Recognition of a Roseovarius GST N-terminal domain protein by a nanobody

The starting design is a 116-residue nanobody (VHH) set against the N-terminal region of a GST N-terminal domain-containing protein from Roseovarius. All structures and changes in binding described here are computed predictions, with no laboratory measurement behind them.

Target sequence: MILIGRYLSPFTRRVAVSLLRLDLPFERQALTAWADLEALRKLNPVGRVPALILDDGEMIFESGAILDEIDRMVGPERALLPADGPERRAALRVTSVALGIMDKAAAARYERVMRPENKIHTPWVEHNIGQARSGLQWLNTELATPPKSVSQAVISAVVAYDFIEFAMSDLVDLSQFPALRDLALRCRDLEAFRETRPEIDL

Starting nanobody: EVQLVESGGGLVQAGGSLRLFCAASGFDVDDFLMAWLRQAPGKRREWVALIFFDGSASYADSVKDRFTISRDNAKNTVSLQMNSLKPEDTAIYFCARFENLRFSLWGQGTQVTVSS

This is the structural model for those sequences.
Amino acid sequence: MILIGRYLSPFTRRVAVSLLRLDLPFERQALTAWADLEALRKLNPVGRVPALILDDGEMIFESGAILDEIDRMVGPERALLPADGPERRAALRVTSVALGIMDKAAAARYERVMRPENKIHTPWVEHNIGQARSGLQWLNTELATPPKSVSQAVISAVVAYDFIEFAMSDLVDLSQFPALRDLALRCRDLEAFRETRPEIDL
Amino acid sequence: EVQLVESGGGLVQAGGSLRLFCAASGFDVDDFLMAWLRQAPGKRREWVALIFFDGSASYADSVKDRFTISRDNAKNTVSLQMNSLKPEDTAIYFCARFENLRFSLWGQGTQVTVSS
């Protein structure tokens, strides 16, 4: 399988961590789309990453769709989300909040780094970061006694925390989220998280 | 007309080498993700080598270090150098262009048979 994307993206990283946790072999292609957006849009209609090329040559993109397919491929005993019931819904709630943090932090980051300085709308940055901060607070409470296994909920929460630490630590005081910090530190020594650290530049 | 035409297949002894060629018309090969895929009898089609628009390449584990994909933008061709061939490499080999979430333009295929 080929995973297309950069580990600076938390959406790409959550796929890579998940593949490594499942011992599924893949090669990563860190294609830079901002230099040639037309070529990336030829790969998929919205020109977005992460994308996964399966062994038969089909592509799935968007991290949620990719990981749904991966869970189906490995079956319910190995899957990173529970198969059904209240446990699945609880894992989906944690995962959905983590994805929301990633979305809002990325939107705030793009406003700051992609806009000319005199065009940056600071109230919009603050609005998005406020939503990310609210998500972090909820996760910190919900994961105060974290699951023993490193499954999709934990992976996505830690990846979201790590993205904020890496890219948005000037706007978010992470000392306010000690349970998440402790969970992220414990996961940081695991191979799947060590091998997928966010990349600065390039 | 937009098309892909493969050539270079044949019968070869185990340990031997072959080079496959793919001639593209109607588009530039460096504007797309191009690939070689193969289909062995009774098996599903699988990619074996990819070449991205920036020239970076990826290989399936089963062919890594034995196969090399390359392209010639002046001749508008994609090639697959296959070394240290094994009987397991016996398949129909296809050149394909990736567009819109899948390989959607295909050549007719060329047979590679590796005898033991």

Residues are numbered sequentially along each chain, not by an antibody scheme. The nanobody's CDR1 lies against a target helix, with Phe32 on Lys42 and Leu33 on Leu43. In CDR2, Phe52 covers the target's Ile4, Gln29 and Leu31, while Ser58 hydrogen bonds to Glu27 and Gln29. CDR3 forms backbone hydrogen bonds through Asn100 and Leu101, and its Phe98 rests on the target's Leu43 and Met59. Framework Trp47 lies on the target's Ile2 and Asp55.

Each variant is made from, and compared with, the best design so far, called the reference. All mutations are in the nanobody.

1. Aspartate 31 to glutamate, in CDR1, leaves predicted binding about the same. The longer side chain adds a salt bridge with the target's Lys42 to the existing backbone hydrogen bond. A charge pair at a protein surface competes with water, which may explain the lack of benefit. The starting design remains the reference.

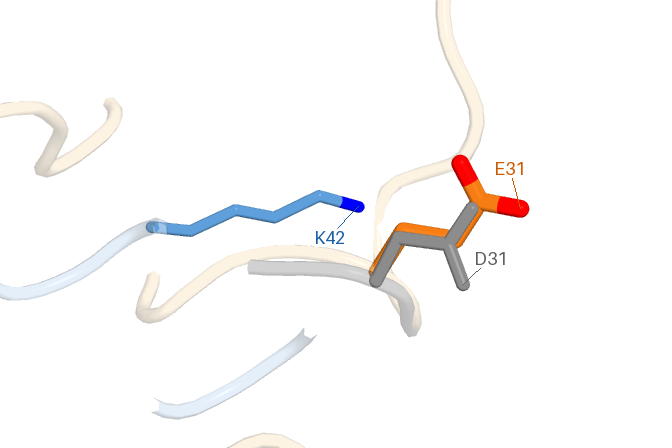
Aspartate 31 to glutamate beside Lys42, with the old side chain in gray, the new one in orange and the target in blue. These views use one predicted model apiece and draw its polar contacts as dashes; the text goes by what most predictions agree on, which may be fewer bonds.

2. Tyrosine 59 to arginine, in CDR2, makes no appreciable difference to the modelled interface. Both residues only graze the target's Glu27, and the new positive charge forms no salt bridge with it. Tyr59 stays.

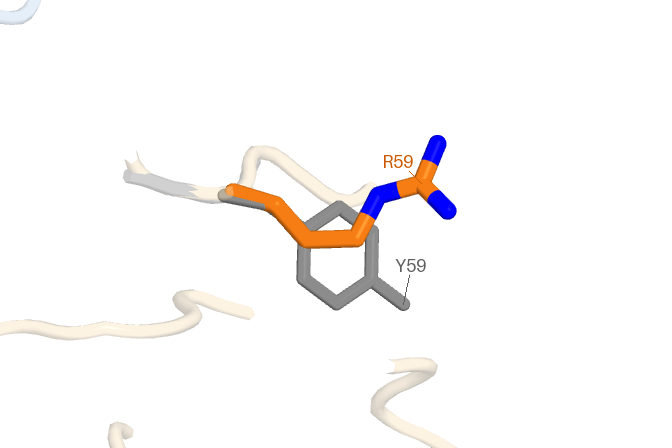
Tyrosine 59 to arginine, with no target residue near enough to be drawn.

3. Alanine 57 to leucine, in CDR2, is predicted to boost binding. Ala57 has only marginal contact with the target's Glu27 and Gln29, whereas Leu57 hydrogen bonds to Gln29 through its backbone. The nanobody's Asp54 also gains a hydrogen bond to the backbone of target Thr32, and Asp31 loses its backbone bond to Lys42. Since the leucine side chain makes no new packing contact, the benefit may come from a shift of the loop. This variant becomes the reference.

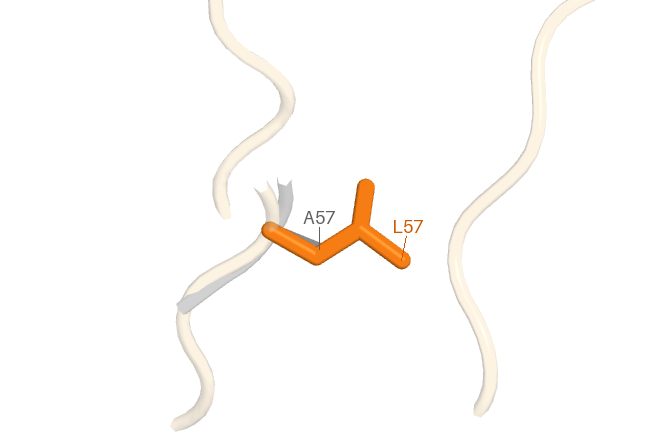
Alanine 57 to leucine, with no target residue near enough to be drawn.

4. With leucine 50 to valine, phenylalanine 52 to arginine, tyrosine 59 to serine and phenylalanine 98 to leucine, the nanobody is far less likely to bind, by the model. No reliable placement on the target emerges. In the reference, Leu50 and Tyr59 contribute little contact, but Phe52 covers the target's Ile4, Gln29 and Leu31, and Phe98 covers Leu43 and Met59. Putting a charge on the largely nonpolar patch under Phe52 is a plausible cause, though the mutations cannot be separated. None is kept.

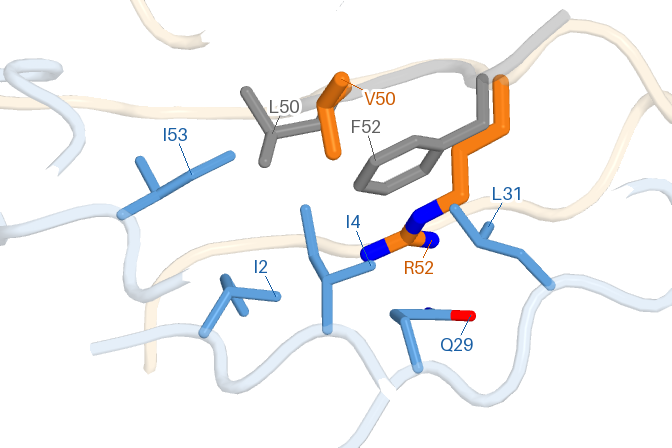
Phenylalanine 52 to arginine and leucine 50 to valine, laid onto the reference pose near the target's Ile2, Ile4, Gln29, Leu31 and Ile53.

5. Aspartate 31 to alanine has essentially no effect on predicted binding. In the present reference Asp31 forms a salt bridge with the target's Lys42, while alanine merely brushes Lys42 and Ala39. The bridge therefore appears dispensable, although the reference retains Asp31.

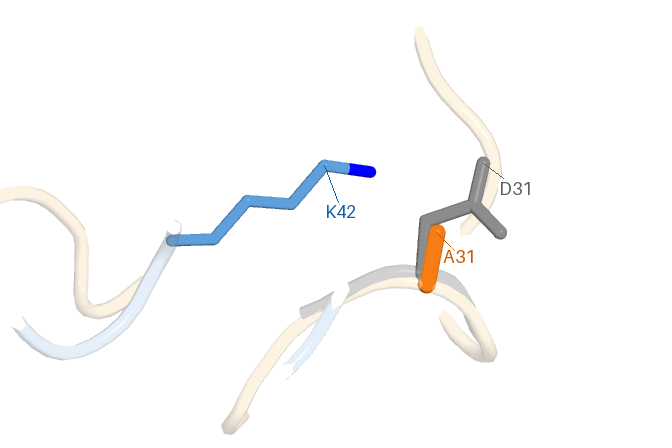
Aspartate 31 to alanine beside the target's Lys42.

6. Aspartate 31 to glutamate, now in the Leu57 background, again leaves the modelled interface about level. Either acid pairs with the target's Lys42. Elsewhere, framework Arg44 gains a salt bridge with target Asp56, and Ser58 loses its hydrogen bond to target Glu27. The mutation is not adopted.

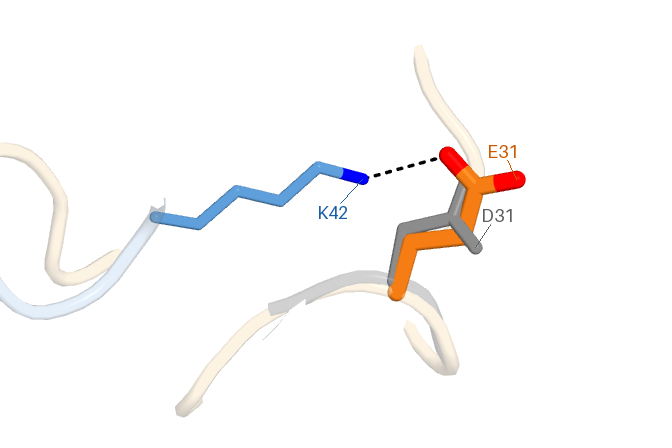
Aspartate 31 to glutamate next to the target's Lys42.

7. Serine 56 to glycine, phenylalanine 98 to isoleucine, asparagine 100 to phenylalanine and leucine 101 to lysine together are predicted to diminish binding sharply. The model cannot settle on a complex. In the reference, Leu101 bonds backbone to backbone with the target's Leu43 and Met59, and its side chain lies against Asn44, Pro45, Met59 and Phe61. A charged lysine would probably suit that niche poorly, but its neighbours in CDR3 change too, so the cause is uncertain. The reference stands.

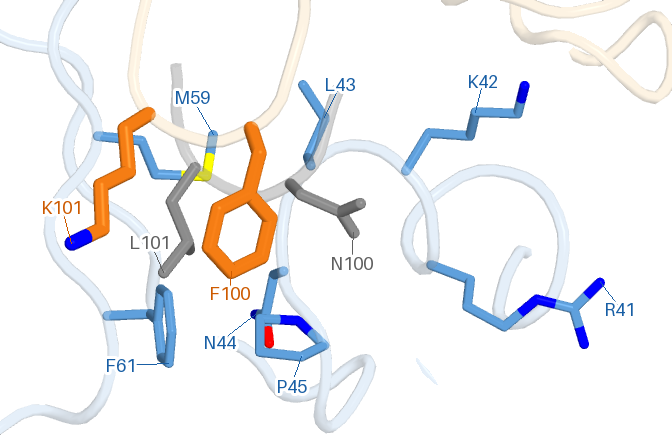
Leucine 101 to lysine and asparagine 100 to phenylalanine, with the target's Arg41 to Pro45, Met59 and Phe61.

8. When phenylalanine 52 to leucine, aspartate 54 to histidine, asparagine 100 to glycine and leucine 101 to serine are combined, the modelled interface deteriorates severely. Again the nanobody has no dependable position. The mutations shrink two hydrophobic contact residues, Phe52 and Leu101, and replace the aspartate that hydrogen bonds to the target's Thr32. Weakening CDR2 and CDR3 at once may leave too little to hold the complex, and the set is discarded.

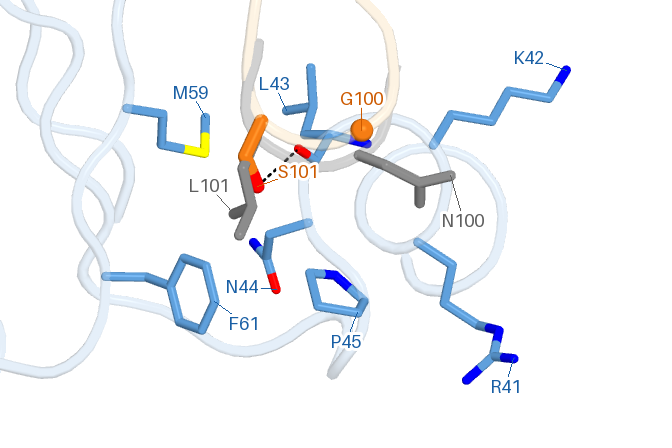
Leucine 101 to serine and asparagine 100 to glycine, with the target's Arg41 to Pro45, Met59 and Phe61.

9. Asparagine 100 to glycine on its own leaves the nanobody about as likely to bind, by the model. Its hydrogen bond to the target's Lys42 joins backbone to backbone, so glycine preserves it, although Asp54 loses its bond to the backbone of target Thr32. This suggests that the other mutations account for the previous variant's loss. Asn100 is retained.

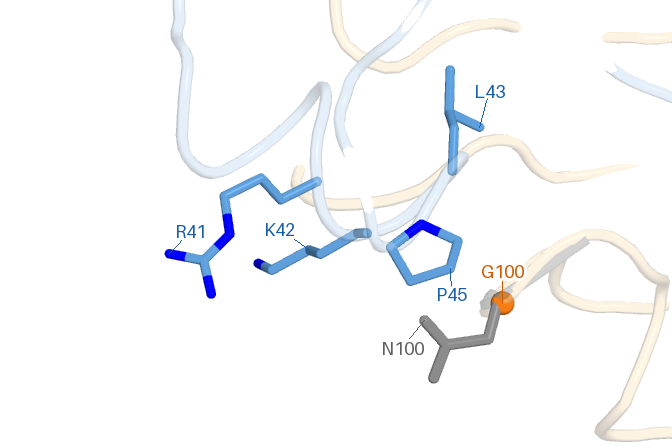
Asparagine 100 to glycine near the target's Arg41, Lys42, Leu43 and Pro45.

10. Serine 58 to histidine, in CDR2, improves the modelled interface. Like serine, histidine touches the target's Ile2 and hydrogen bonds to Glu27 and Gln29. Its ring may fill this site better while remaining polar. Around it, Leu50 now packs against target Ile2, Asp54 bonds to Gln29, and Asp31 regains its backbone bond to Lys42. The bonds from Leu57 to Gln29 and from Asp54 to the Thr32 backbone disappear. His58 joins Leu57 in the new reference.

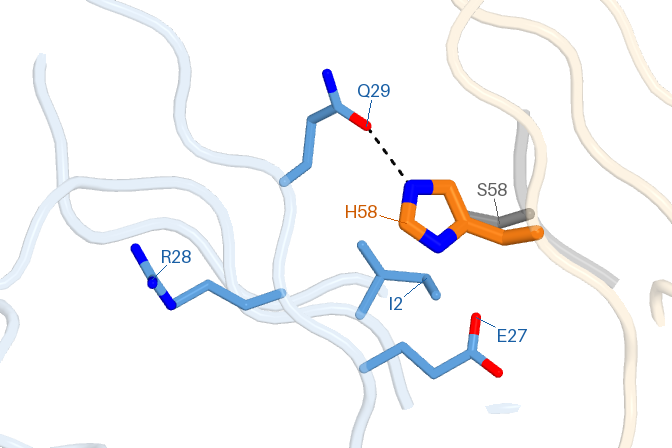
Serine 58 to histidine among the target's Ile2, Glu27, Arg28 and Gln29.

11. Serine 104 to glycine, in CDR3, is neutral for predicted binding. Neither residue makes lasting contact with the target, and any added flexibility has no evident effect. Ser104 stays.

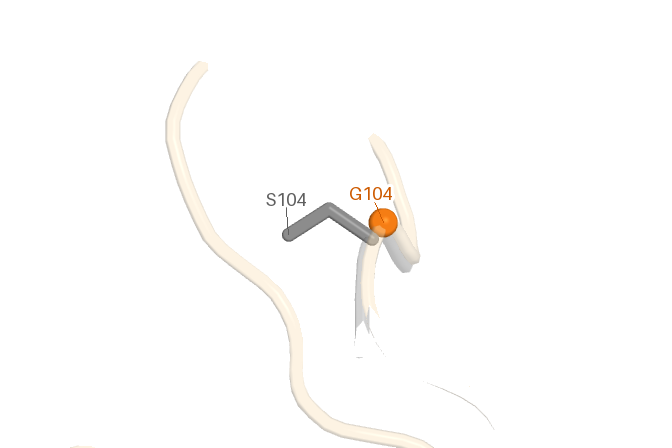
Serine 104 to glycine, with no target residue near enough to be drawn.

12. Aspartate 31 to tyrosine, leucine 33 to threonine, phenylalanine 52 to tyrosine and asparagine 100 to isoleucine make the nanobody much less likely to bind, by the model. No convincing complex is found. Hydroxyl groups arrive where Leu33 meets the target's Leu43 and where Phe52 meets Ile4 and Gln29. Burying them could be costly, though this variant cannot single out either. The reference is unchanged.

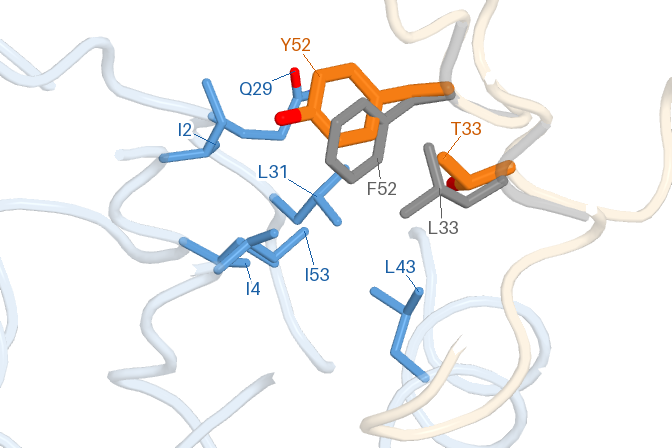
Phenylalanine 52 to tyrosine and leucine 33 to threonine, laid onto the reference pose near the target's Ile4, Gln29, Leu31, Leu43 and Ile53.

13. The combination of aspartate 31 to asparagine, leucine 33 to valine, serine 56 to arginine and phenylalanine 98 to leucine is predicted to diminish binding. Asn31 keeps the backbone bond to the target's Lys42, Val33 still meets Leu43, and Leu98 reaches Ile53 as well as Leu43 and Met59. Arg56 lies against target Gln29 without the hydrogen bond that serine makes. That loss may contribute, but the largely preserved contacts offer no firm explanation. These mutations are dropped.

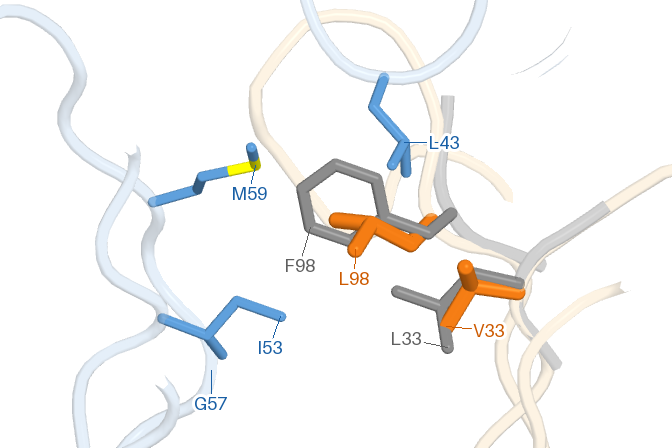
Phenylalanine 98 to leucine and leucine 33 to valine, with the target's Leu43, Ile53, Gly57 and Met59.

14. With aspartate 31 to glycine, phenylalanine 32 to leucine, tyrosine 59 to leucine and arginine 102 to valine, the modelled interface deteriorates. Positions 59 and 102 are peripheral before and after. The clearer change is at the target's Lys42, which loses both the backbone bond from position 31 and the packing of Phe32. An aromatic face suits the long hydrocarbon stem of lysine, so its removal is a reasonable but unproven cause. The reference holds.

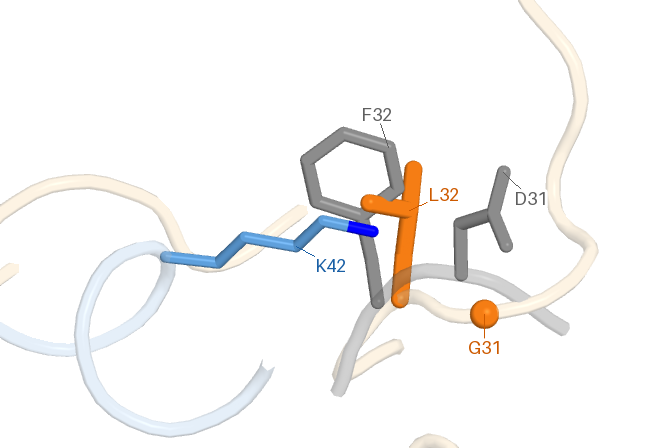
Aspartate 31 to glycine and phenylalanine 32 to leucine beside the target's Lys42.

15. Phenylalanine 32 to tryptophan, leucine 57 to alanine, tyrosine 59 to isoleucine and phenylalanine 98 to glycine are together predicted to boost binding. Trp32 presents a broader ring to the target's Lys42, while positions 57 and 59 have little or no contact either way. Gly98 gives up packing on target Leu43 and Met59, but Phe103 now covers Met59, Asn100 gains a backbone bond to Leu43, and Phe52 reaches Ile2. The bonds from Asp54 to Gln29 and from Leu101 to Met59 are lost. Removing the ring at 98 may let CDR3 reseat itself, although no mutation can be credited alone. All four enter the reference, restoring the original Ala57.

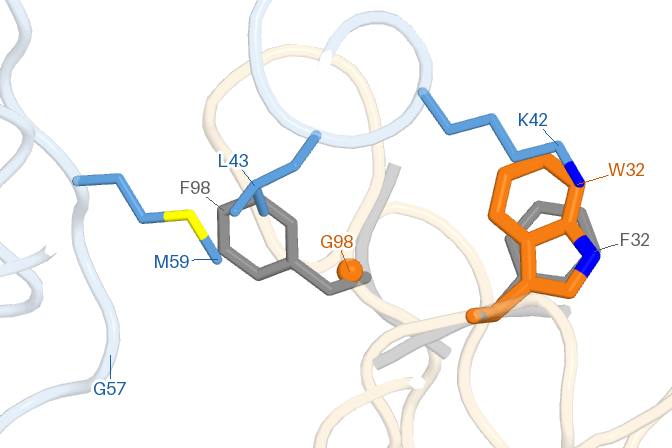
Phenylalanine 98 to glycine and phenylalanine 32 to tryptophan, with the target's Lys42, Leu43, Gly57 and Met59.

16. Phenylalanine 52 to tyrosine, by itself, makes the nanobody less likely to bind, by the model. Tyrosine keeps contact with the target's Gln29 but no longer covers Ile2 or Ile4. Leu50 also leaves Ile2, and His58 rests against target Glu27 without its hydrogen bond. The added hydroxyl seems to be poorly accommodated on this nonpolar strand surface. Phe52 is kept.

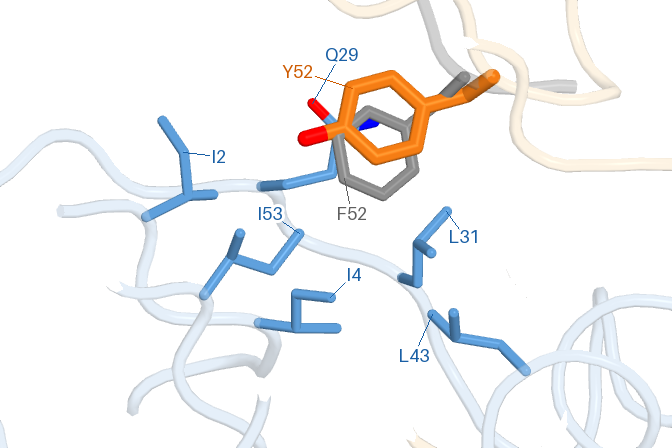
Phenylalanine 52 to tyrosine among the target's Ile2, Ile4, Gln29, Leu31, Leu43 and Ile53.

17. Leucine 33 to asparagine, in CDR1, is predicted to diminish binding greatly. Leu33 only skims the target's Leu43, Ile53 and Met59, and Asn33 is similarly loose against Ala39 and Leu43. New hydrogen bonds from Asp54 to target Gln29 and from Glu99 to target Lys42 do not compensate. The contacts alone do not explain so large a loss, but an amide may fit badly in these hydrophobic surroundings or unsettle the nearby loops. Leu33 remains.

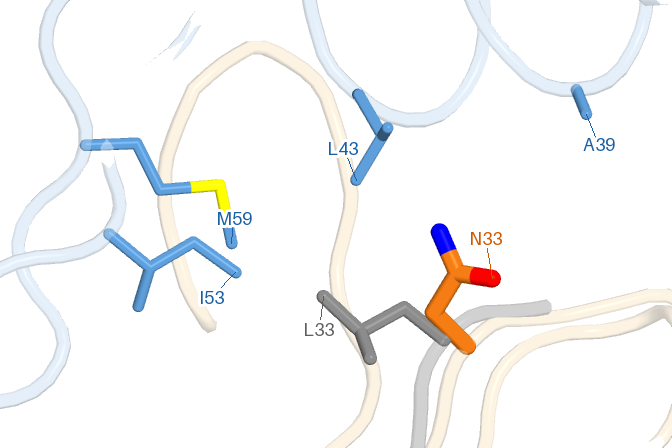
Leucine 33 to asparagine near the target's Ala39, Leu43, Ile53 and Met59.

The best design overall is variant 15, which differs from the start by Trp32, His58, Ile59 and Gly98. By the model it is far more likely to bind than the starting design, and its interface is predicted with confidence.

Final nanobody: EVQLVESGGGLVQAGGSLRLFCAASGFDVDDWLMAWLRQAPGKRREWVALIFFDGSAHIADSVKDRFTISRDNAKNTVSLQMNSLKPEDTAIYFCARGENLRFSLWGQGTQVTVSS

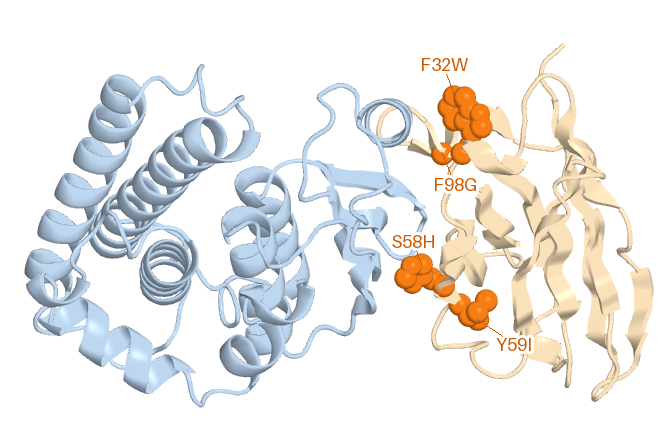
The final complex, with the target in pale blue, the nanobody in pale orange and side chains that differ from the start as orange spheres.

For this target, the predictions favor nonpolar cover on the strands bearing Ile2 and Ile4, supplied by the nanobody's Trp47, Leu50 and especially Phe52, with Phe53 alongside on target Leu31 and Ala39. They favor histidine over serine at 58, where it both packs and hydrogen bonds to the target's Glu27 and Gln29, and the best design keeps Ser56 bonded to Gln29.

At the target's helix, the preferred arrangement has an aromatic residue at 32 against Lys42, leucine at 33, and the backbone of positions 100 and 101 bonded to Lys42 and Leu43. Hydrophobic Leu101 lies against target Pro45 and Phe61, and Phe103 against Met59. Glycine at 98 works in this setting, though it is never tested alone.

Positions 31, 59, 100 and 104 tolerate the single mutations tried, and a salt bridge from 31 to the target's Lys42 brings no predicted gain. The clearest things to avoid are a polar amide at 33 and a hydroxyl on the ring at 52. Charged or small polar residues at 101 also look unfavorable, with the caveat that they appear only alongside other mutations.